Target, a phage protein: MKIDFNDYGAVASVTLTSTIFEFRKHNRVVDTTLFLVPGVVSERRGSFFMKTFISGKTRDALRAYKTVQREVKR

Starting nanobody (both chains are numbered sequentially): QVQLQESGGGLVQAGGSLRLSCAASGRTSSIYLMGWFRQAPGKEREFVATIYWSGGSTYYTDSVKGRFTISRDNAKNTVYLQMNSLKPDDTAVYYCAAPVNRYRGPSSSDLEDYWGQGTQVTVSS

Here is the predicted structure of the unmutated complex.
């Protein structure tokens, strides 16, 4: 499972990438992050490789990035 | 489906304490954590504290660390927020919440998290 962070200035995005065989962990990490960090939104893409983009104001996206990193290790 | 009901809010002087309760009914296996959020007038809703159902790990926003304690009673399906050393800046409506599984498979859904109705906490100087 791969985590990327992209800073666009006023907004930023966290990208979580996995195979579809990891969908339970992927979904839990995304759902938990959206719950704990109000102000970000998500978009899911991909087929074999699931990609979820979690985006918002840079402050909130940084909080989401830290949250994703923590939750992936659970 | 889950229903959440907060209680314990009120008016308290600075330095005082309150204990909030959140009772969950309609219990499901999909609930794995619960949390407290708050919203002051004219401000965005902010995260306060969360507790995991399994293991009991807790996380707090920085402004409440050392003053607030989240706990749970598994027998009653109830989560508590003990608020000590209250400050006027803690004045807000406090909401209990639990996450929903938006991505039940590879695709997404538009399901909303579970939220209580809120309980008012007012801290006077």
């Amino acid at each position: 499972m791969k985590i990327d962070f992209n800073d666009y200035g006023a907004v930023a995005s966290v990208t979580l990438t996995s195979t579809i065989f990891e969908f339970r962990k992927h979904n839990r990490v995304v759902d938990t992050t959206l719950f704990l960090v109000p102000g970000v939104v998500s978009e899911r893409r991909g087929s074999f490789f699931m990609k979820t983009f979690i985006s918002g104001k840079t402050r909130d996206a940084l909080r989401a990035y830290k949250t994703v990193q923590r939750e992936v290790k659970r | 489906q889950v229903q959440l009901q907060e209680s314990g809010g009120g008016l308290v002087q600075a330095g005082g304490s309150l204990r909030l309760s959140c009772a969950a009914s309609g219990r499901t296996s999909s609930i794995y954590l619960m949390g407290w959020f708050r919203q002051a007038p004219g401000k965005e809703r902010e995260f306060v504290a969360t507790i995991y159902w399994s293991g009991g790990s807790t996380y707090y926003t920085d402004s409440v660390k050392g003053r607030f304690t989240i706990s749970r009673d598994n027998a009653k399906n109830t989560v508590y927020l003990q608020m000590n050393s209250l400050k006027p800046d803690d004045t807000a409506v406090y909401y209990c919440a639990a996450p929903v599984n938006r991505y039940r498979g590879p695709s997404s859904s538009d399901l909303e998290d579970y939220w209580g109705q809120g309980t008012q906490v007012t801290v006077s100087s």

All structures and binding effects described here are computed, and none has been measured.

## Design 1: P99A+N101E

Is the P99A+N101E variant worth synthesizing if the goal is tighter binding?

Prediction: No, it probably binds far worse than the starting nanobody, which remains the reference. In the binder's CDR3, P99 rests against target F35, and N101 just brushes target D31. The variant cannot be placed reliably on the target, so its contacts are unknown. Alanine gives up proline's rigid ring and glutamate brings negative charge toward an aspartate, so either could be costly.

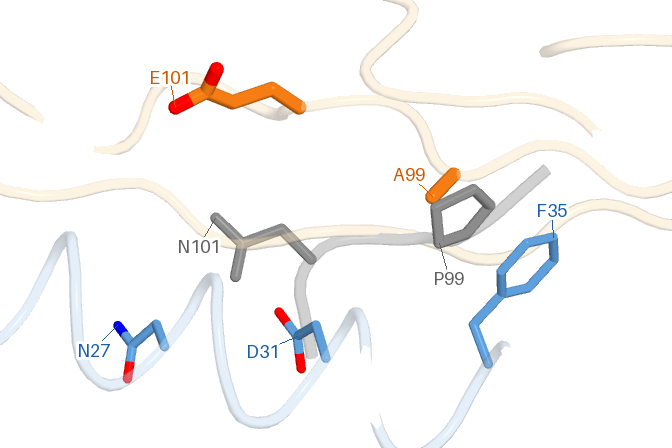
P99A+N101E is laid onto the earlier pose near target N27, D31 and F35, with old side chains in gray, new ones in orange and target residues in blue. Dashes in these pictures mark polar contacts in a single prediction; some don't hold up in repeat predictions, and the text doesn't count them.

## Design 2: S57R+G105L

Would S57R+G105L be a step backward for this binder?

Prediction: Yes, binding worsens greatly. Binder S57, in CDR2, grazes target R74, while the backbone of G105, in CDR3, hydrogen-bonds to target N27. No dependable binding pose emerges for the variant. An arginine near R74 may be repelled, and leucine may crowd a stretch of loop where the backbone itself meets the target.

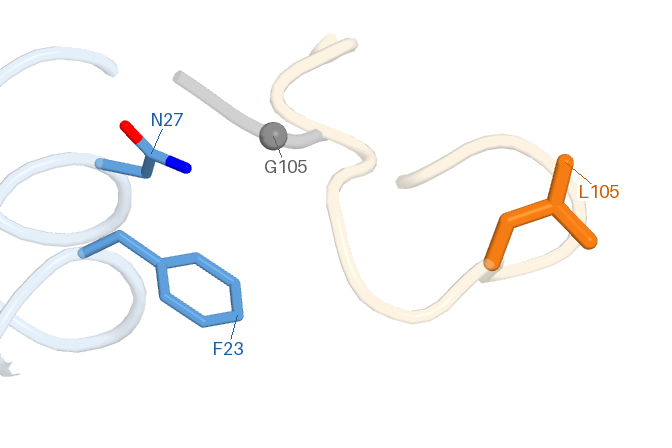
G105L is laid onto the earlier pose beside target F23 and N27.

## Design 3: P99T+G105R

Is P99T+G105R a gain-of-affinity substitution?

Prediction: No, it sharply reduces affinity. The mutations alter the binder's contact with target F35 and the residue whose backbone bonds to target N27, and the resulting pose is uncertain. Proline restricts a backbone, whereas glycine permits unusual angles, so replacing both may change the shape of CDR3.

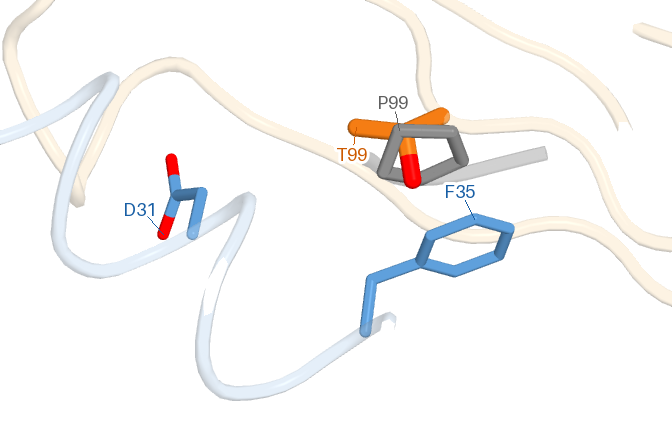
P99T is superimposed on the earlier pose with target D31 and F35.

## Design 4: S57G+P99R

Is S57G+P99R worth making for tighter binding?

Prediction: No, it probably binds worse. Glycine removes the binder side chain that skims target R74, and arginine puts a long, charged group where P99 meets target F35. The model does not settle on a pose. The loss is milder than with the earlier P99 replacements, but the partner mutations differ, so arginine cannot be called the better substitute.

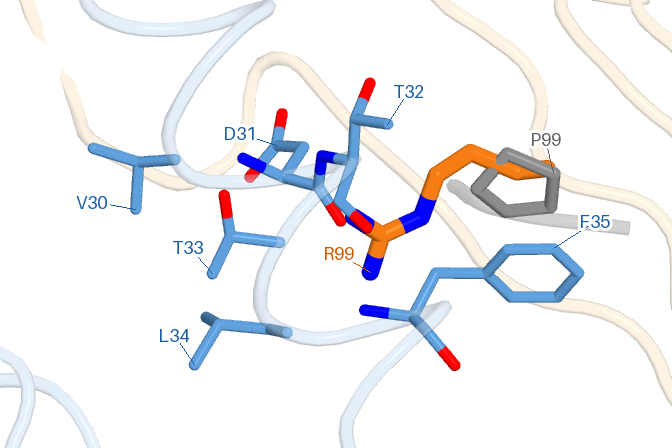
P99R is laid onto the earlier pose alongside target V30 through F35.

## Design 5: Y59F+G105R

Would Y59F+G105R set this binder back?

Prediction: Yes, binding worsens by a wide margin. Binder Y59, in CDR2, lies against target R70, and phenylalanine keeps its ring while dropping the hydroxyl. G105R is the more drastic change, adding bulk and charge where the backbone bonds to target N27. That makes it the likelier culprit, although the variant's placement is too uncertain to confirm this.

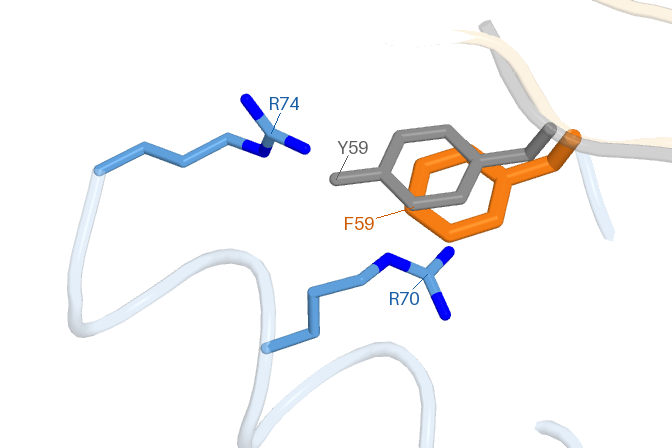
Y59F is shown with target R70 and R74.

## Design 6: Y52H+D113S

Does Y52H+D113S raise affinity?

Prediction: No, affinity falls steeply. Binder Y52, in CDR2, hydrogen-bonds to target E71 and leans on target R74, while D113, in CDR3, sits against target F35. The new contacts cannot be read with confidence. Histidine may be too short to reach E71 as tyrosine does, and serine offers little surface to an aromatic ring.

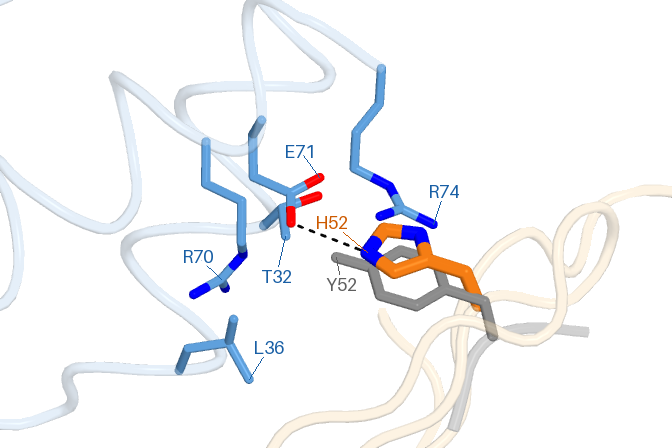
Y52H is shown among target T32, L36, R70, E71 and R74.

## Design 7: Y59P+Y103H

Should Y59P+Y103H be synthesized if tighter binding is the aim?

Prediction: No, it is likely to bind much worse. Binder Y103, in CDR3, lies across target N27, V30 and R44, with a hydrogen bond to target S42 and another from its backbone to N27. Histidine may not reproduce that fit. Proline at binder position 59 removes the ring beside target R70 and could distort the local backbone. With no trustworthy pose, both explanations remain open.

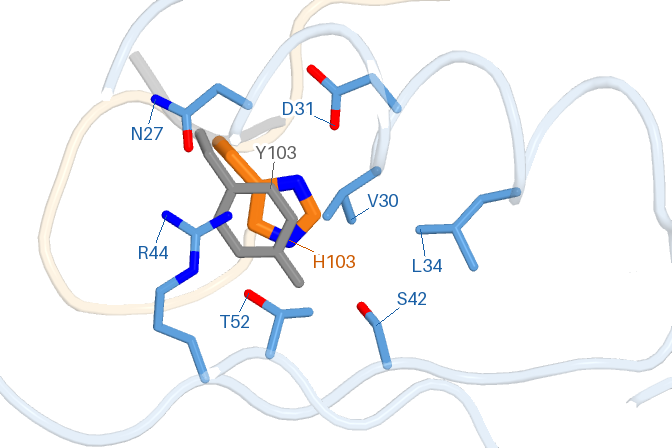
Y103H is shown with nearby target residues, including N27, V30, S42 and R44.

## Design 8: Y32S+A98T

Would Y32S+A98T be a step backward?

Prediction: Yes, binding worsens. Binder Y32, in CDR1, rests on target R28 and hydrogen-bonds to target T32, and serine is probably too short to do either. Binder A98, in CDR3, only skims target F35, so threonine adds a partly polar branch near that ring. The variant has no well-defined pose.

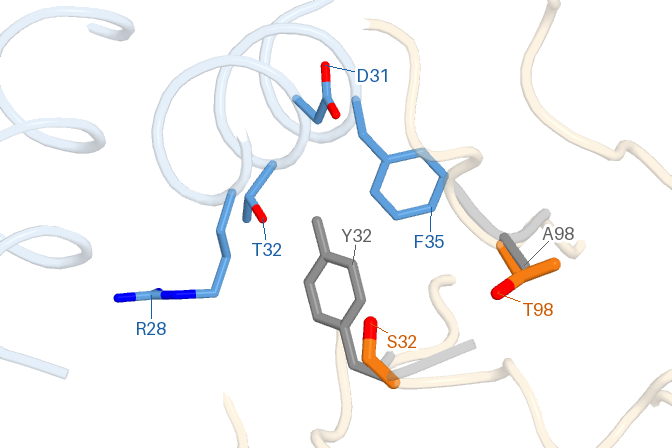
Y32S+A98T is shown with target R28, D31, T32 and F35.

## Design 9: Y32S+A98I

Is Y32S+A98I a gain-of-affinity substitution?

Prediction: No, affinity is about unchanged, and the starting nanobody stays the reference. Binder S32 makes no lasting contact with the target, and I98 skims target F35 just as alanine does. Only position 98 differs from design 8, so isoleucine appears to suit this background better than threonine, though the contacts do not show why. Either binder Y32 contributes little, or isoleucine offsets its loss.

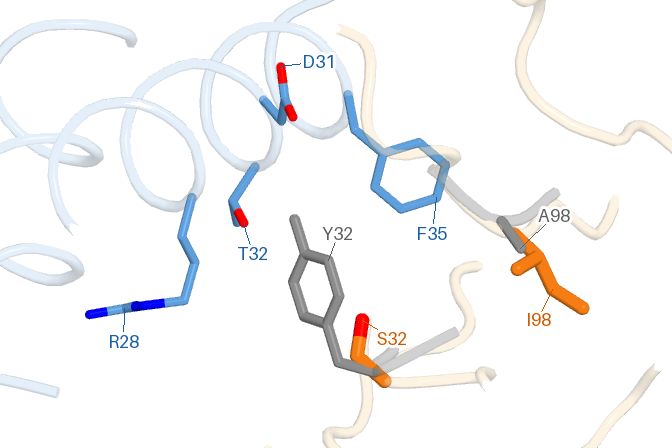
Y32S+A98I is shown with target R28, D31, T32 and F35.

## Design 10: Y103N+P106E

Is Y103N+P106E worth synthesizing for a tighter complex?

Prediction: No, it probably binds far worse. Asparagine removes the binder ring that spans target N27, V30 and R44. Binder P106, also in CDR3, bonds to target R44 through its backbone. A glutamate there might seem a natural partner for the arginine, but no reliable pose supports such a pairing. Losing the proline may loosen the loop.

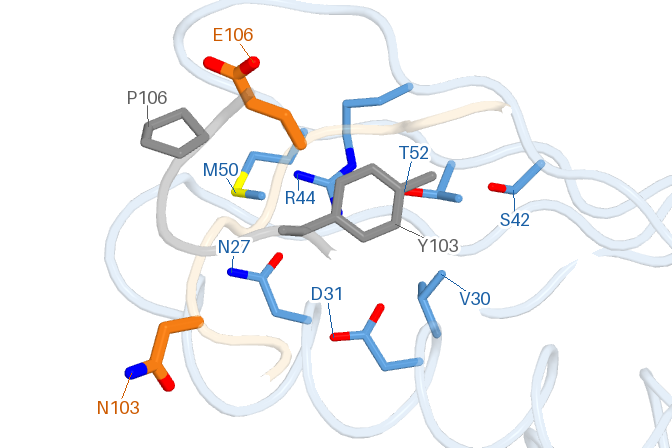
Y103N+P106E is laid onto the earlier pose near target N27, V30, S42, R44 and M50.

## Design 11: G35L+Y52E

Would G35L+Y52E move this binder backward?

Prediction: Yes, binding becomes much weaker. Binder G35, at the end of CDR1, makes glancing contact with target F35, and there may be no room for leucine. Y52E replaces the binder's hydrogen-bond donor to target E71 with a like charge. Crowding and repulsion are both plausible, but the variant's position on the target is unresolved.

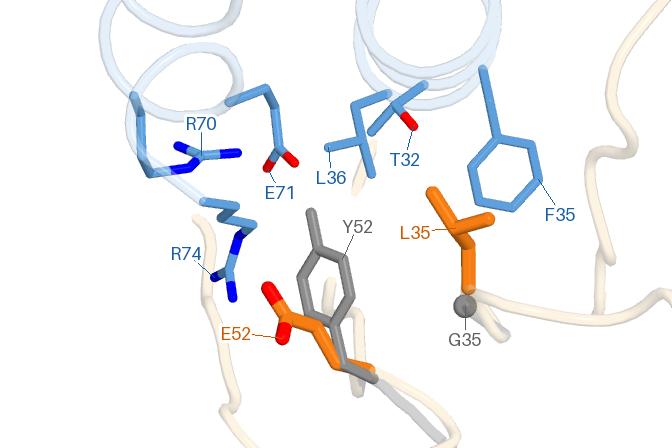
G35L+Y52E is superimposed on the earlier pose with target F35, L36, E71 and R74 among the residues drawn.

## Design 12: Y52T+Y59R

Does Y52T+Y59R bring a gain in affinity?

Prediction: No, it reduces affinity greatly. The binder loses the CDR2 rings that lie against target R74 and R70, and no convincing pose remains. Threonine keeps a hydroxyl but probably cannot extend it to target E71. Arginine at position 59 would bring positive charge toward target R70.

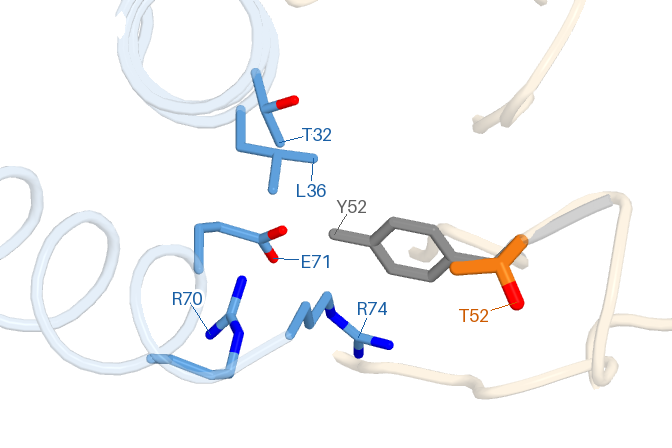
Y52T is laid onto the earlier pose near target T32, L36, R70, E71 and R74.

## Design 13: Y103L+D113I

Is the Y103L+D113I variant worth synthesizing if the goal is tighter binding?

Prediction: Yes, it likely binds far better, and it becomes the reference. Binder I113 lies against target F35 as the aspartate did, but a hydrocarbon side chain should suit that ring better than a carboxylate. Binder L103 gives up the tyrosine's contacts with target N27, V30, S42 and R44 and settles against target R24.

The surrounding loop also changes partners. Binder R104 gains a salt bridge to target D31, binder R102 loses its backbone bond to D31, and binder P106 now nestles against target F23 and M50. The gain may come from the nonpolar contact at F35, a reseated CDR3, or both; neither mutation is tested alone.

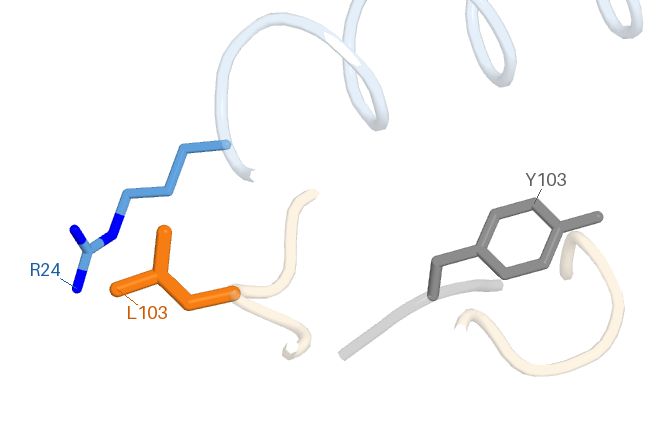
Y103L is shown beside target R24, with the old binder laid onto the new pose.

## Design 14: L33N+G105H

Would L33N+G105H be a step backward from the new reference?

Prediction: Yes, binding worsens greatly. Binder L33, in CDR1, touches target F35, and asparagine puts a polar amide in that nonpolar contact. Histidine adds a ring at binder G105, whose backbone still bonds to target N27 in the reference. The variant cannot be positioned with confidence, and the result again suggests that position 105 has little tolerance for bulk.

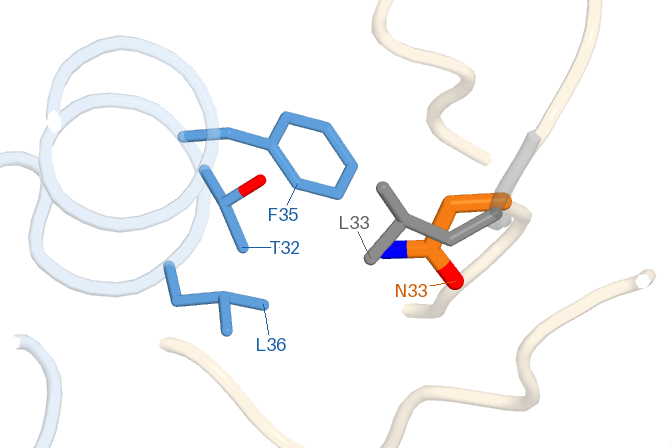
L33N is laid onto the earlier pose beside target T32, F35 and L36.

## Design 15: Y32H+T50Y

Is Y32H+T50Y a gain-of-affinity substitution?

Prediction: No, affinity drops sharply. In the reference, binder Y32 hydrogen-bonds to target T32, and binder T50, in CDR2, fits against target L36. The variant's pose is unreliable. Since design 9 tolerates the loss of Y32, suspicion falls more on the large tyrosine at position 50, which may overfill the space beside L36.

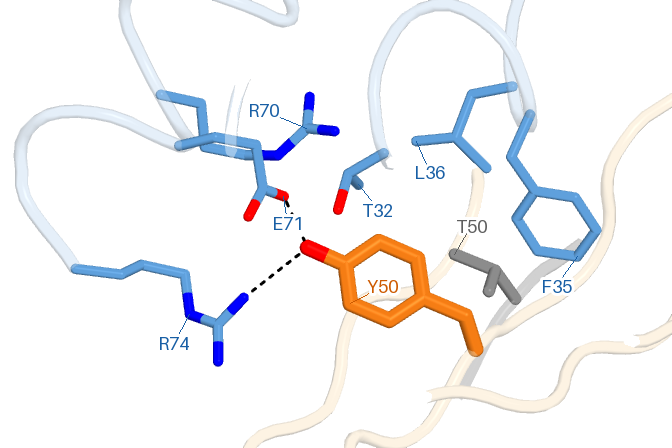
T50Y is shown with surrounding target residues, including F35, L36 and E71.

## Design 16: Y32G+Y52F

Is Y32G+Y52F worth making in pursuit of tighter binding?

Prediction: No, it probably binds far worse. Phenylalanine keeps the binder ring that meets target R74 but lacks the hydroxyl that bonds to target E71. Glycine removes the side chain reaching target T32 and may make CDR1 more flexible. The result fits a role for the Y52 hydroxyl, though the paired mutation and an uncertain pose leave that unproven.

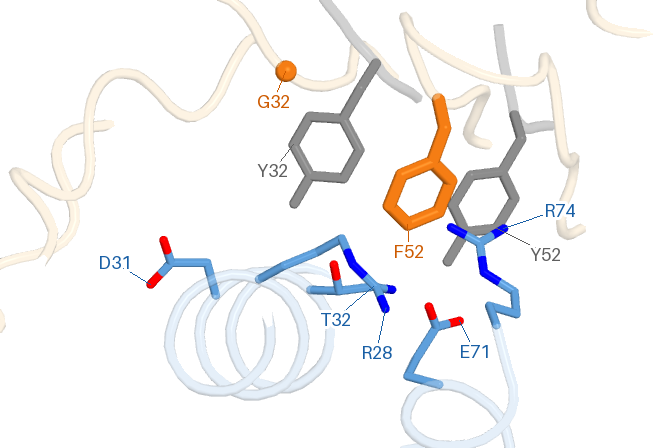
Y32G+Y52F is shown with target R28, D31, T32, E71 and R74.

## Design 17: T50P+I113L

Would T50P+I113L cost this binder ground?

Prediction: Yes, binding worsens. Binder P50 still touches target L36, and L113 still touches target F35, but the framework contacts change. Binder F37 leaves target P38, binder F47 leaves target L36, and the salt bridge from binder E44 to target K57 disappears. A new hydrogen bond from binder Y59 to the backbone of target L36 apparently does not compensate. The mutations may shift how the nanobody sits, even while keeping their own contacts.

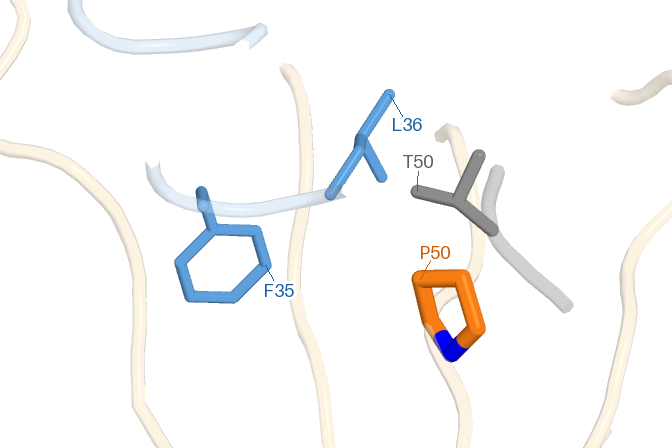
T50P is shown beside target F35 and L36.

## Design 18: L33M+L103E

Does L33M+L103E increase affinity?

Prediction: Yes, affinity improves, and this design becomes the reference. Binder M33 keeps the leucine's contact with target F35 and also reaches target T32 and L36, plausibly because methionine is longer and more flexible. Binder E103 turns a simple contact with target R24 into a salt bridge. Binder Y52 also now lies against target E71. Both mutations make chemical sense, but their shares of the gain cannot be separated.

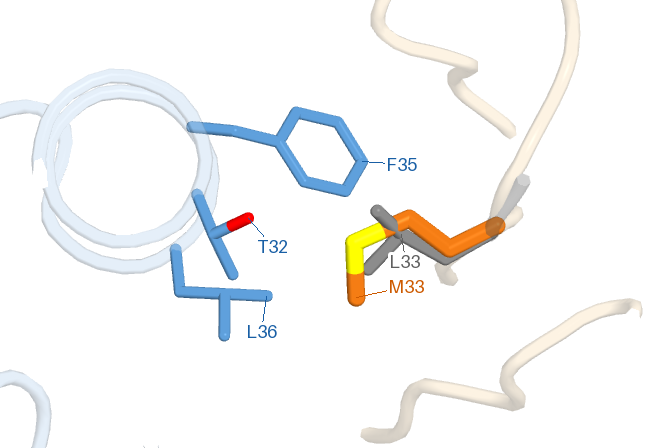
L33M is shown with target T32, F35 and L36.

## Design 19: Y52E+Y59D

Is Y52E+Y59D worth synthesizing if the goal is tighter binding?

Prediction: No, it probably binds far worse, and the reference is kept. Binder E52 forms a salt bridge with target R74, as does binder D59 with target R70. However, E52 loses the tyrosine's hydrogen bond to target E71 and sits close to that negative charge. The repulsion and the loss of the aromatic surfaces probably outweigh the new salt bridges, which often contribute little when exposed to water.

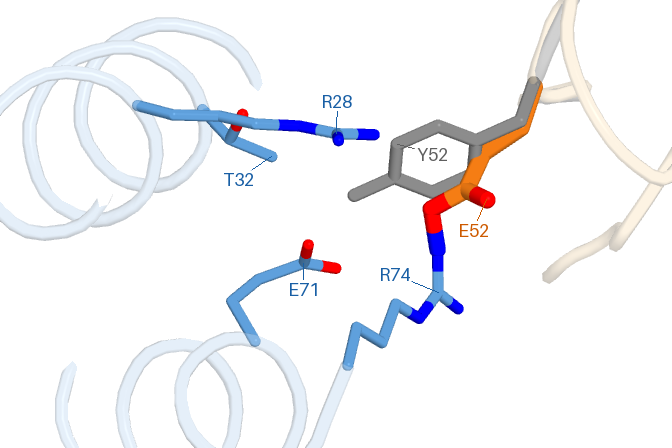
Y52E is shown with target R28, T32, E71 and R74.

## What the predictions favor

The best design overall is design 18, which carries L33M+Y103E+D113I relative to the start. It is predicted to bind far better than the starting nanobody, with moderate confidence in the modelled interface.

Final sequence: QVQLQESGGGLVQAGGSLRLSCAASGRTSSIYMMGWFRQAPGKEREFVATIYWSGGSTYYTDSVKGRFTISRDNAKNTVYLQMNSLKPDDTAVYYCAAPVNRERGPSSSDLEIYWGQGTQVTVSS

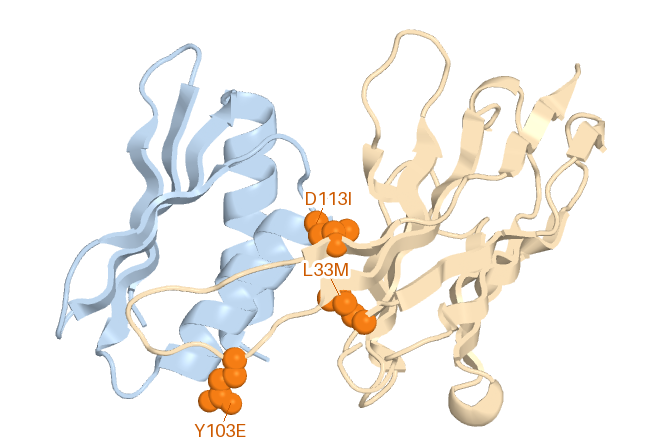
The final complex shows the target in pale blue and the binder in pale orange, with side chains that differ from the start as orange spheres.

The predictions favor nonpolar cover for the helical patch at target F35 and L36. Binder M33, F37, A97, P99 and I113 surround F35, while M33, F47 and T50 meet L36. Flexible methionine at position 33 and isoleucine at 113 appear to suit this patch. The framework also takes part, with binder F37 against target P38 and binder E44 paired with target K57.

Along the rest of CDR3, the models favor an acidic residue at binder position 103 facing target R24, and proline at 106 against target I20, F23 and M50, with its backbone bonded to target R44. Binder N101 and L111 meet target D31. In CDR2, they favor keeping the tyrosines: Y52 against target E71 and R74, and Y59 against target R70. Binder Y32 appears more negotiable.

The predictions argue against replacing binder P99, Y52 or Y59, adding bulk at binder G35, T50 or G105, putting proline at position 50, or bringing an acid close to target E71. Every mutation is tested in a pair, so these remain inferences. A new salt bridge looks most promising where it sacrifices no aromatic contact and meets no neighboring like charge.